Designing a Minibinder Against a Putative Pre-16S rRNA Nuclease

A phenylalanine on a loop is the landmark of this site on a bacterial putative pre-16S rRNA nuclease. The site also takes in a short strand and helices that mix nonpolar and charged side chains. None of the binders here has been made or assayed, so all structures and binding effects are predictions.

Target sequence: MKIMAVDFGEARTGLAVCDRTEFLASPVGVIQERDFETCVKKVAYAAVKELDVGMVVVGLPKNMDGSLGPRAELCDKFARALRALIPLPVETWDERQTTMQAATYLNEMNVRGAKRKEVIDEVAATIILESYLQYRRNQRSKEKE

Starting binder, 63 residues: SKEEREVVKRMVKLAKRFDKEGNEKNYQAALKIIRFYMVGKRHDKKLKKRGLKAMQKMLKKFQ

Computed backbone of the complex, before any changes:
Amino acid sequence: MKIMAVDFGEARTGLAVCDRTEFLASPVGVIQERDFETCVKKVAYAAVKELDVGMVVVGLPKNMDGSLGPRAELCDKFARALRALIPLPVETWDERQTTMQAATYLNEMNVRGAKRKEVIDEVAATIILESYLQYRRNQRSKEKE
Amino acid sequence: SKEEREVVKRMVKLAKRFDKEGNEKNYQAALKIIRFYMVGKRHDKKLKKRGLKAMQKMLKKFQ
């Protein structure tokens, strides 16, 4: 199924999508929008009208101890608002490990300085989606045992 | 470009082969390289070219 991942931010919101086979996560773009309700509507439009996805996953940047900080609470609010607006499943996904994975990924590719900041903004949603797709792949393998 | 799309298609096919074979290490390595190329393509010609070279190197090794 096509799945869209969302890295919600108060000023910049990252989007990524996979193909129907759930194999490859790709960055889609960044929505620059500071108005919460307008951002929800723009994401809804991208999911339904532009990409025609089967579901959406919203990153939930929990604290390392598993608690919800203010940013994670805002992302959860965003997921609820989006779920109320579109006829698609909307899930939240714990991105604590995704943030560490993004940093490791950029280190392995030797991306530094100003370029690192530019690239990490674009990859955040992609890494969220990659983590979620790996989870789904593992669940399919576990069910076949 | 058309040539770059063909390299990506071959990489996807190779990664799917690794998945079917249960070669998890090379499956994950192939996916990381493809994703790095995709990010580079959007942001920086140098990063894109590094990703393209990495894909071509893996294709040469395993074809």

Each mutant is compared with the parent, meaning the best design so far. A substitution is carried forward only when its mutant becomes the new parent.

1. Q: What does K16V do in the binder's first helix? A: The mutant is level with the parent by the score. Valine rests against target F23, as lysine did. Elsewhere, binder M38 gains contact with target P27, while binder L31 loses target F23. Position 16 seems to contribute nonpolar surface, with no need for a positive charge.

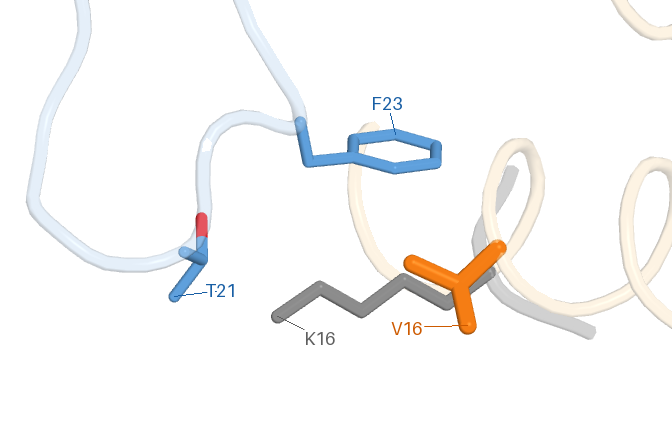
K16V beside target T21 and F23, with the old side chain in gray, the new one in orange and the target's residues in blue. Throughout, dashed lines are the polar contacts of just the one model drawn; the discussion ignores those that don't recur across predictions.

2. Q: How does R42Y, in the second helix, fare? A: It is inferior by the score. The arginine lies against target P27 and V28, hydrogen-bonds to the V28 backbone and forms a salt bridge with target E122. With tyrosine, the binder cannot be placed reliably. A neutral ring probably cannot reach both strand and helix as the long, charged arginine does.

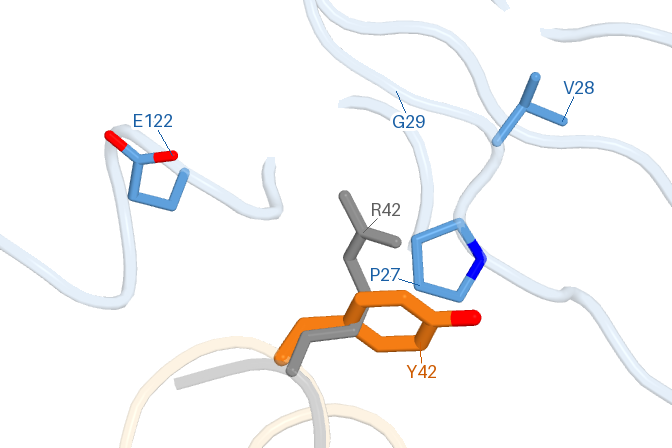
R42Y with target P27, V28, G29 and E122.

3. Q: What follows from K32L in the second helix? A: By the score, this mutant is inferior. Lysine forms a salt bridge with target E108, which leucine cannot do, and the modelled binding arrangement becomes uncertain. The missing charge pair is a likely cause.

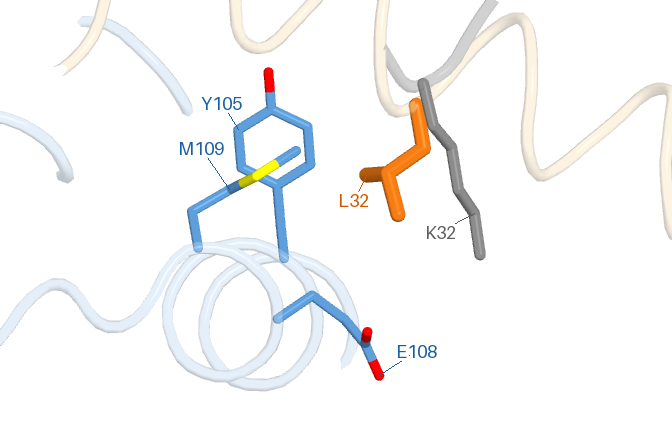
K32L near target Y105, E108 and M109.

4. Q: And K32Q, at the same position? A: The result is again inferior by the score, with no dependable model of the complex. Glutamine is polar but uncharged, so the two mutants together suggest that polarity alone does not replace the positive charge facing target E108.

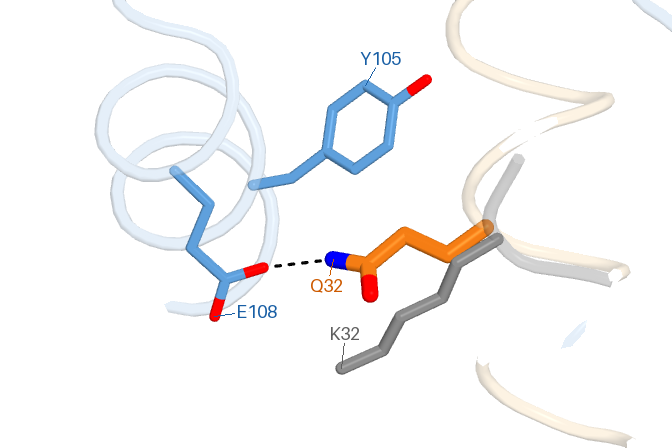
K32Q near target Y105 and E108.

5. Q: What happens with D44F, in the loop after the second helix? A: The score is essentially unchanged. Aspartate's salt bridge with target K115 gives way to a ring lying against target V111, K115 and V119, and binder R35 gains a hydrogen bond to target Y105. Either the new contacts compensate, or the salt bridge was worth little.

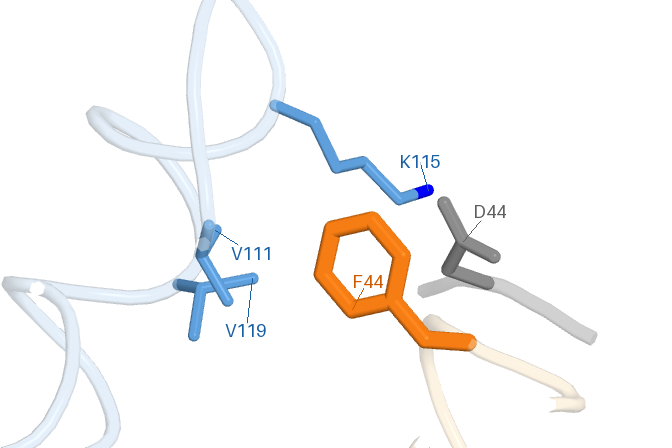
D44F with target V111, K115 and V119.

6. Q: How does R50L, in the third helix, compare? A: It proves inferior to the parent by the score. Arginine donates a hydrogen bond to the backbone of target M109. Leucine is shorter and has no side-chain donor, which may be why this mutant finds no convincing position on the target.

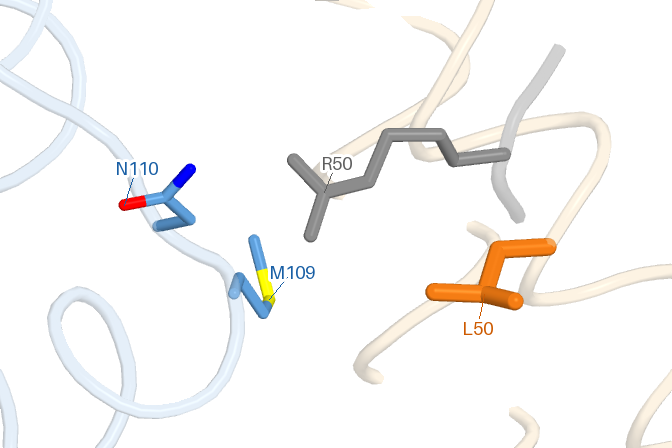
R50L beside target M109 and N110.

7. Q: What is the effect of V39N in the second helix? A: The score marks it as inferior. Valine sits against target V119 and V123, whereas the asparagine mutant has no well-defined placement. An amide is probably costly to bury against two side chains that cannot hydrogen-bond with it.

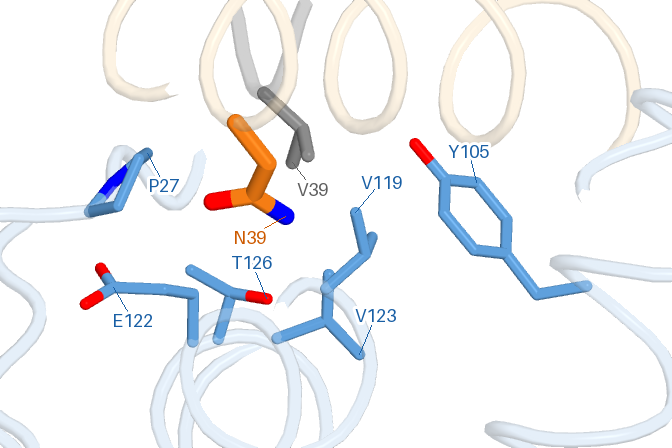
V39N among target P27, Y105, V119, E122, V123 and T126.

8. Q: Where does L31V, in the second helix, leave the design? A: About where it was, by the score. Leucine reaches target F23, while the shorter valine only grazes target E130. Binder D19 now meets F23, and binder M38 meets target S26 and P27, perhaps offsetting the loss.

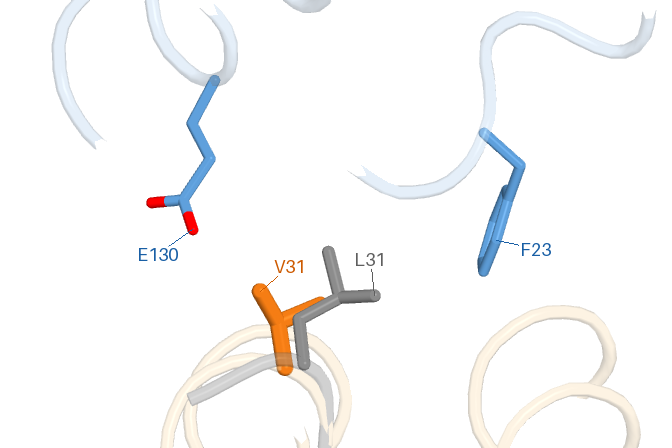
L31V with target F23 and E130.

9. Q: What about I34L, also in the second helix? A: Mutant and parent are comparable by the score. Both side chains lean on target L24. They are equal in size and similarly nonpolar, and this contact appears indifferent to where the side chain branches.

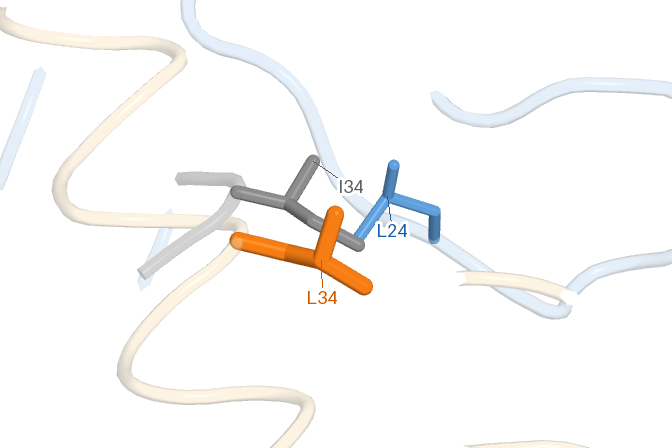
I34L beside target L24.

10. Q: What does D44S do in the binder's loop? A: This mutant is superior by the score and becomes the parent. Serine gives up the salt bridge with target K115 and hardly reaches that residue, but binder V39 gains contact with target P27, and binder H43 with target E118. Since phenylalanine was also tolerated, the bridge looks dispensable. The small serine may additionally let its neighbours settle against the target.

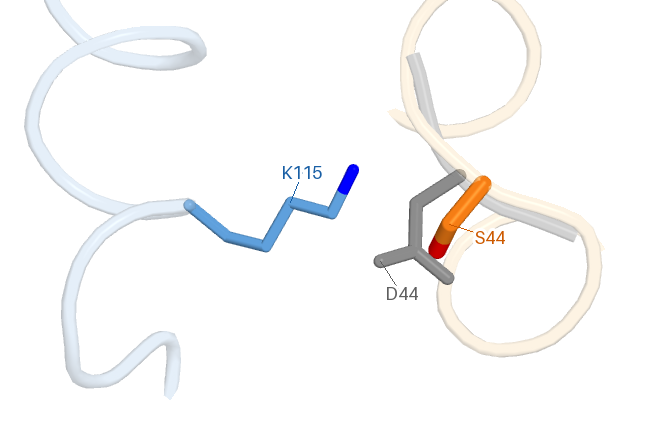
D44S beside target K115.

11. Q: How does V39I fare in the second helix of this parent? A: It makes no real difference to the score. Valine touches target P27 and V123, and isoleucine keeps only V123. Binder Y27 gains a hydrogen bond to target R137, while binder R35 loses target T126. Taken with V39N, this suggests that nonpolar character matters more here than exact size.

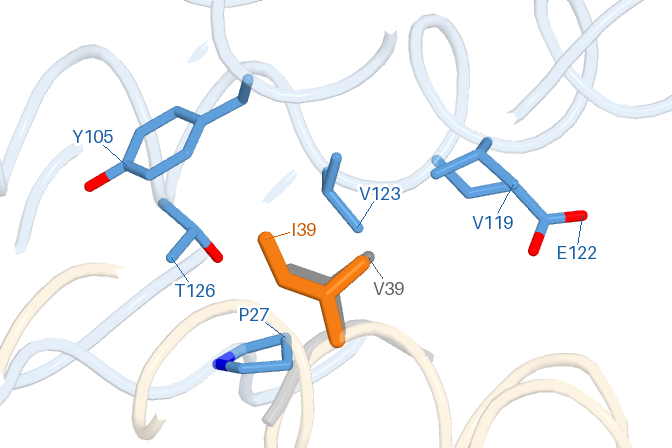
V39I among target P27, Y105, V119, E122, V123 and T126.

12. Q: What comes of L31W in the second helix? A: The mutant is far inferior by the score. Leucine fits against target F23, but with tryptophan no trustworthy complex emerges. Because the smaller valine was tolerated, crowding by the large double ring is a likelier cause than simply losing leucine's contact.

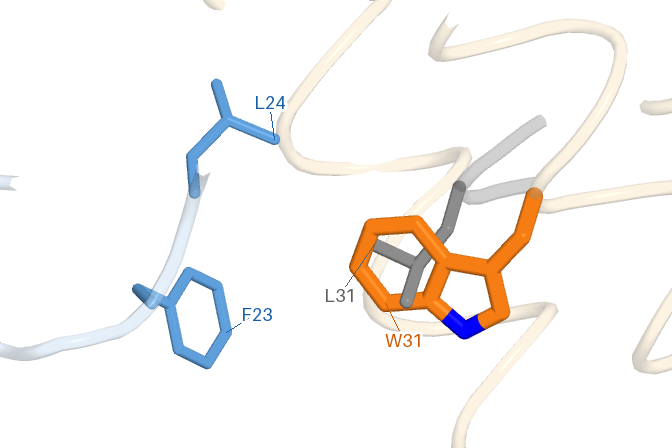
L31W with target F23 and L24.

13. Q: How does H43K, at the end of the second helix, turn out? A: Inferior, by the score. Histidine lies against target E118, V119 and E122 and has a backbone hydrogen bond with target K115. Lysine might seem a natural partner for the glutamates, yet the binder's placement becomes doubtful. The compact ring's fit may count for more than a positive charge.

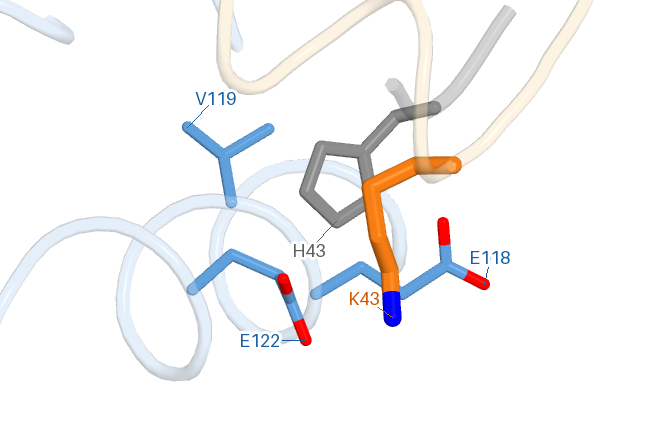
H43K near target E118, V119 and E122.

14. Q: What is the result of F36L in the second helix? A: By the score it is superior, so F36L joins D44S in the parent. Leucine keeps the backbone hydrogen bond with target Y105 and the contact with target M109, but lacks the ring's packing against Y105. Binder M38 gains target L24 and S26. At target R137, binder Y27 trades packing for a hydrogen bond and binder E24 loses its salt bridge. The smaller side chain may let the helix reseat, though no single contact explains the gain.

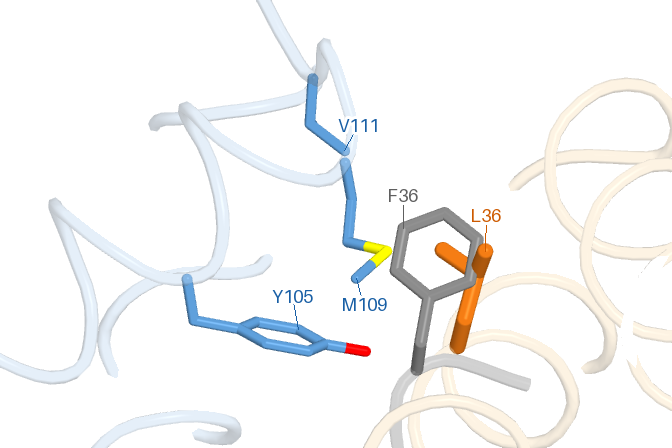
F36L with target Y105, M109 and V111.

15. Q: What does A15L do in the first helix? A: It yields a mutant superior by the score, and the parent is now A15L+F36L+D44S. Both residues touch target F23, but leucine offers more nonpolar surface and probably covers the ring better. Binder D19 also gains F23 as binder Y27 loses it, and binder R35 shifts from target T126 to I127.

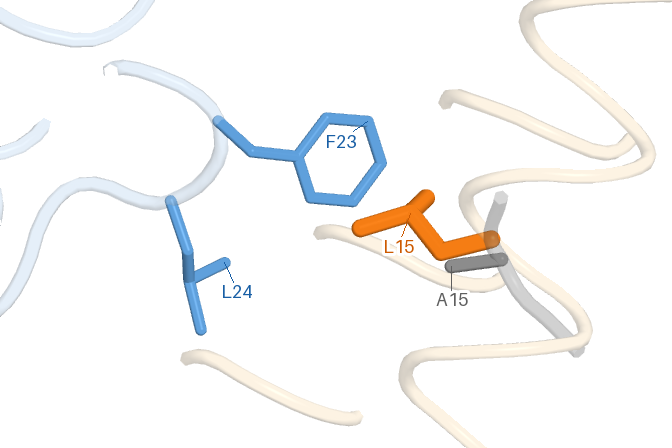
A15L beside target F23 and L24.

16. Q: How does A29K, in the second helix, compare? A: The score is much the same. Neither alanine nor lysine makes lasting contact with the target, so the added length and charge presumably have little to act on.

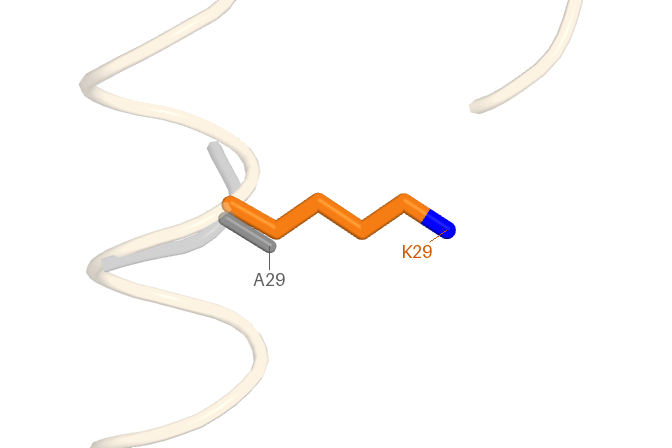
A29K, with no target residue close enough to be drawn.

17. Q: What happens with H43W at the end of the second helix? A: It is far inferior by the score. In this parent, histidine hydrogen-bonds to target E118 and E122 and has a backbone hydrogen bond with target K115. Tryptophan still lies against target E118, V119 and E122, but of those bonds it keeps only the one to E122. With H43K, this suggests that the spot favors histidine's particular size and bonding geometry.

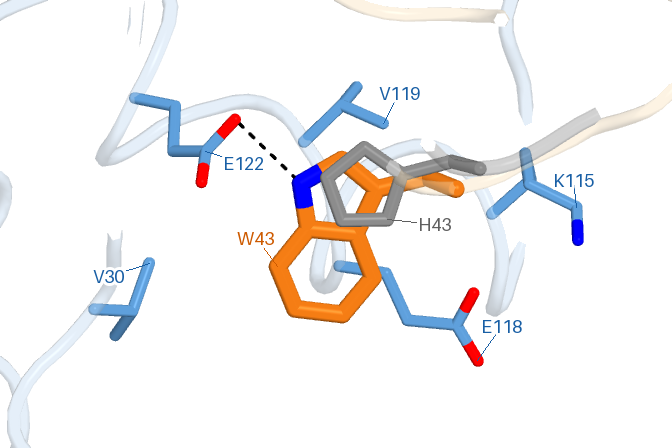
H43W among target V30, K115, E118, V119 and E122.

18. Q: What is the effect of L47V in the third helix? A: By the score, the mutant is inferior by a wide margin. Leucine rests on target V111, which valine only brushes. Despite some new packing elsewhere, binder K32 loses its salt bridge with target E108, binder H43 its hydrogen bond to target E118, and binder V12 its contact with target F23. Leucine's reach may help hold the wider interface in register.

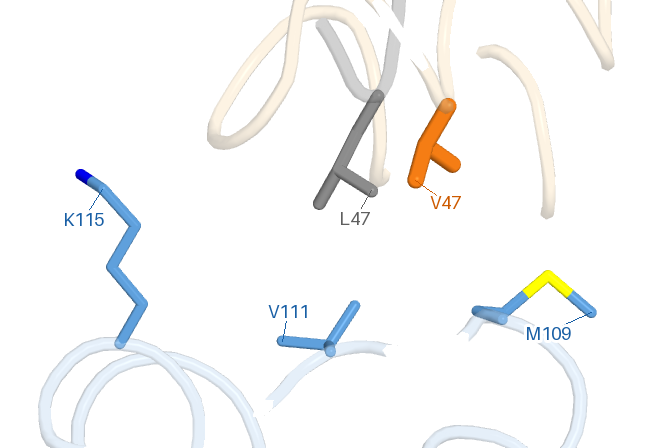
L47V near target M109, V111 and K115.

19. Q: How does D19L fare in the first helix? A: It is superior by the score and is carried forward. Aspartate touches target F23 and forms a salt bridge with target R137, while leucine packs against both. A nonpolar side chain probably suits the aromatic ring and the arginine's hydrocarbon stem well enough to outweigh the lost charge pair.

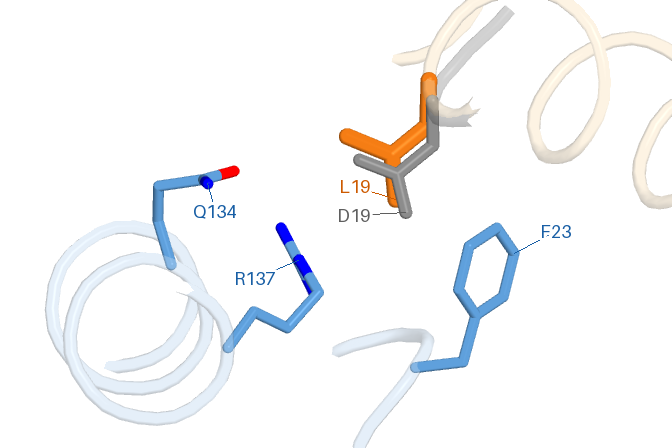
D19L with target F23, Q134 and R137.

The best design overall is A15L+D19L+F36L+D44S. It is far superior to the start by the score, and its interface is predicted with confidence.

Final sequence: SKEEREVVKRMVKLLKRFLKEGNEKNYQAALKIIRLYMVGKRHSKKLKKRGLKAMQKMLKKFQ

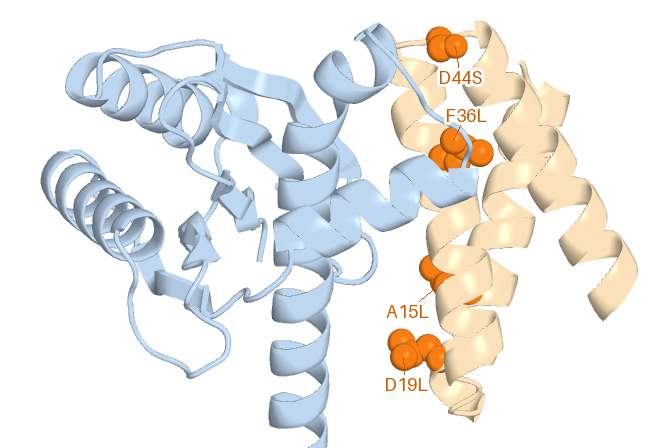
The whole final complex, with the target in pale blue, the binder in pale orange and the side chains of A15L+D19L+F36L+D44S as orange spheres.

What does this target want from a binder? The predictions favor a nonpolar cover for target F23, supplied by binder V12, L15, L19 and the stem of K16, with leucine preferred to the starting residues at 15 and 19. They also favor medium-sized nonpolar side chains further along: isoleucine or leucine at binder 34 against target L24, leucine at 36 against target M109, valine or isoleucine at 39 near target V119 and V123, and leucine at 47 to reach target V111.

The favored polar contacts are specific. Binder K32 pairs with target E108, binder R42 links the target's V28 backbone to E122, binder H43 bonds to target E118 and E122, and binder R50 reaches the backbone of target M109. Binder R35 also pairs with target E130, though no mutant probes it. Other salt bridges appear expendable, since leucine at binder 19 and serine at 44 are both preferred to aspartate.

On the binder, the predictions argue against removing the positive side chains at 32, 42 or 50, putting a polar amide at 39, shortening 47, placing tryptophan at 31, or exchanging H43 for lysine or tryptophan.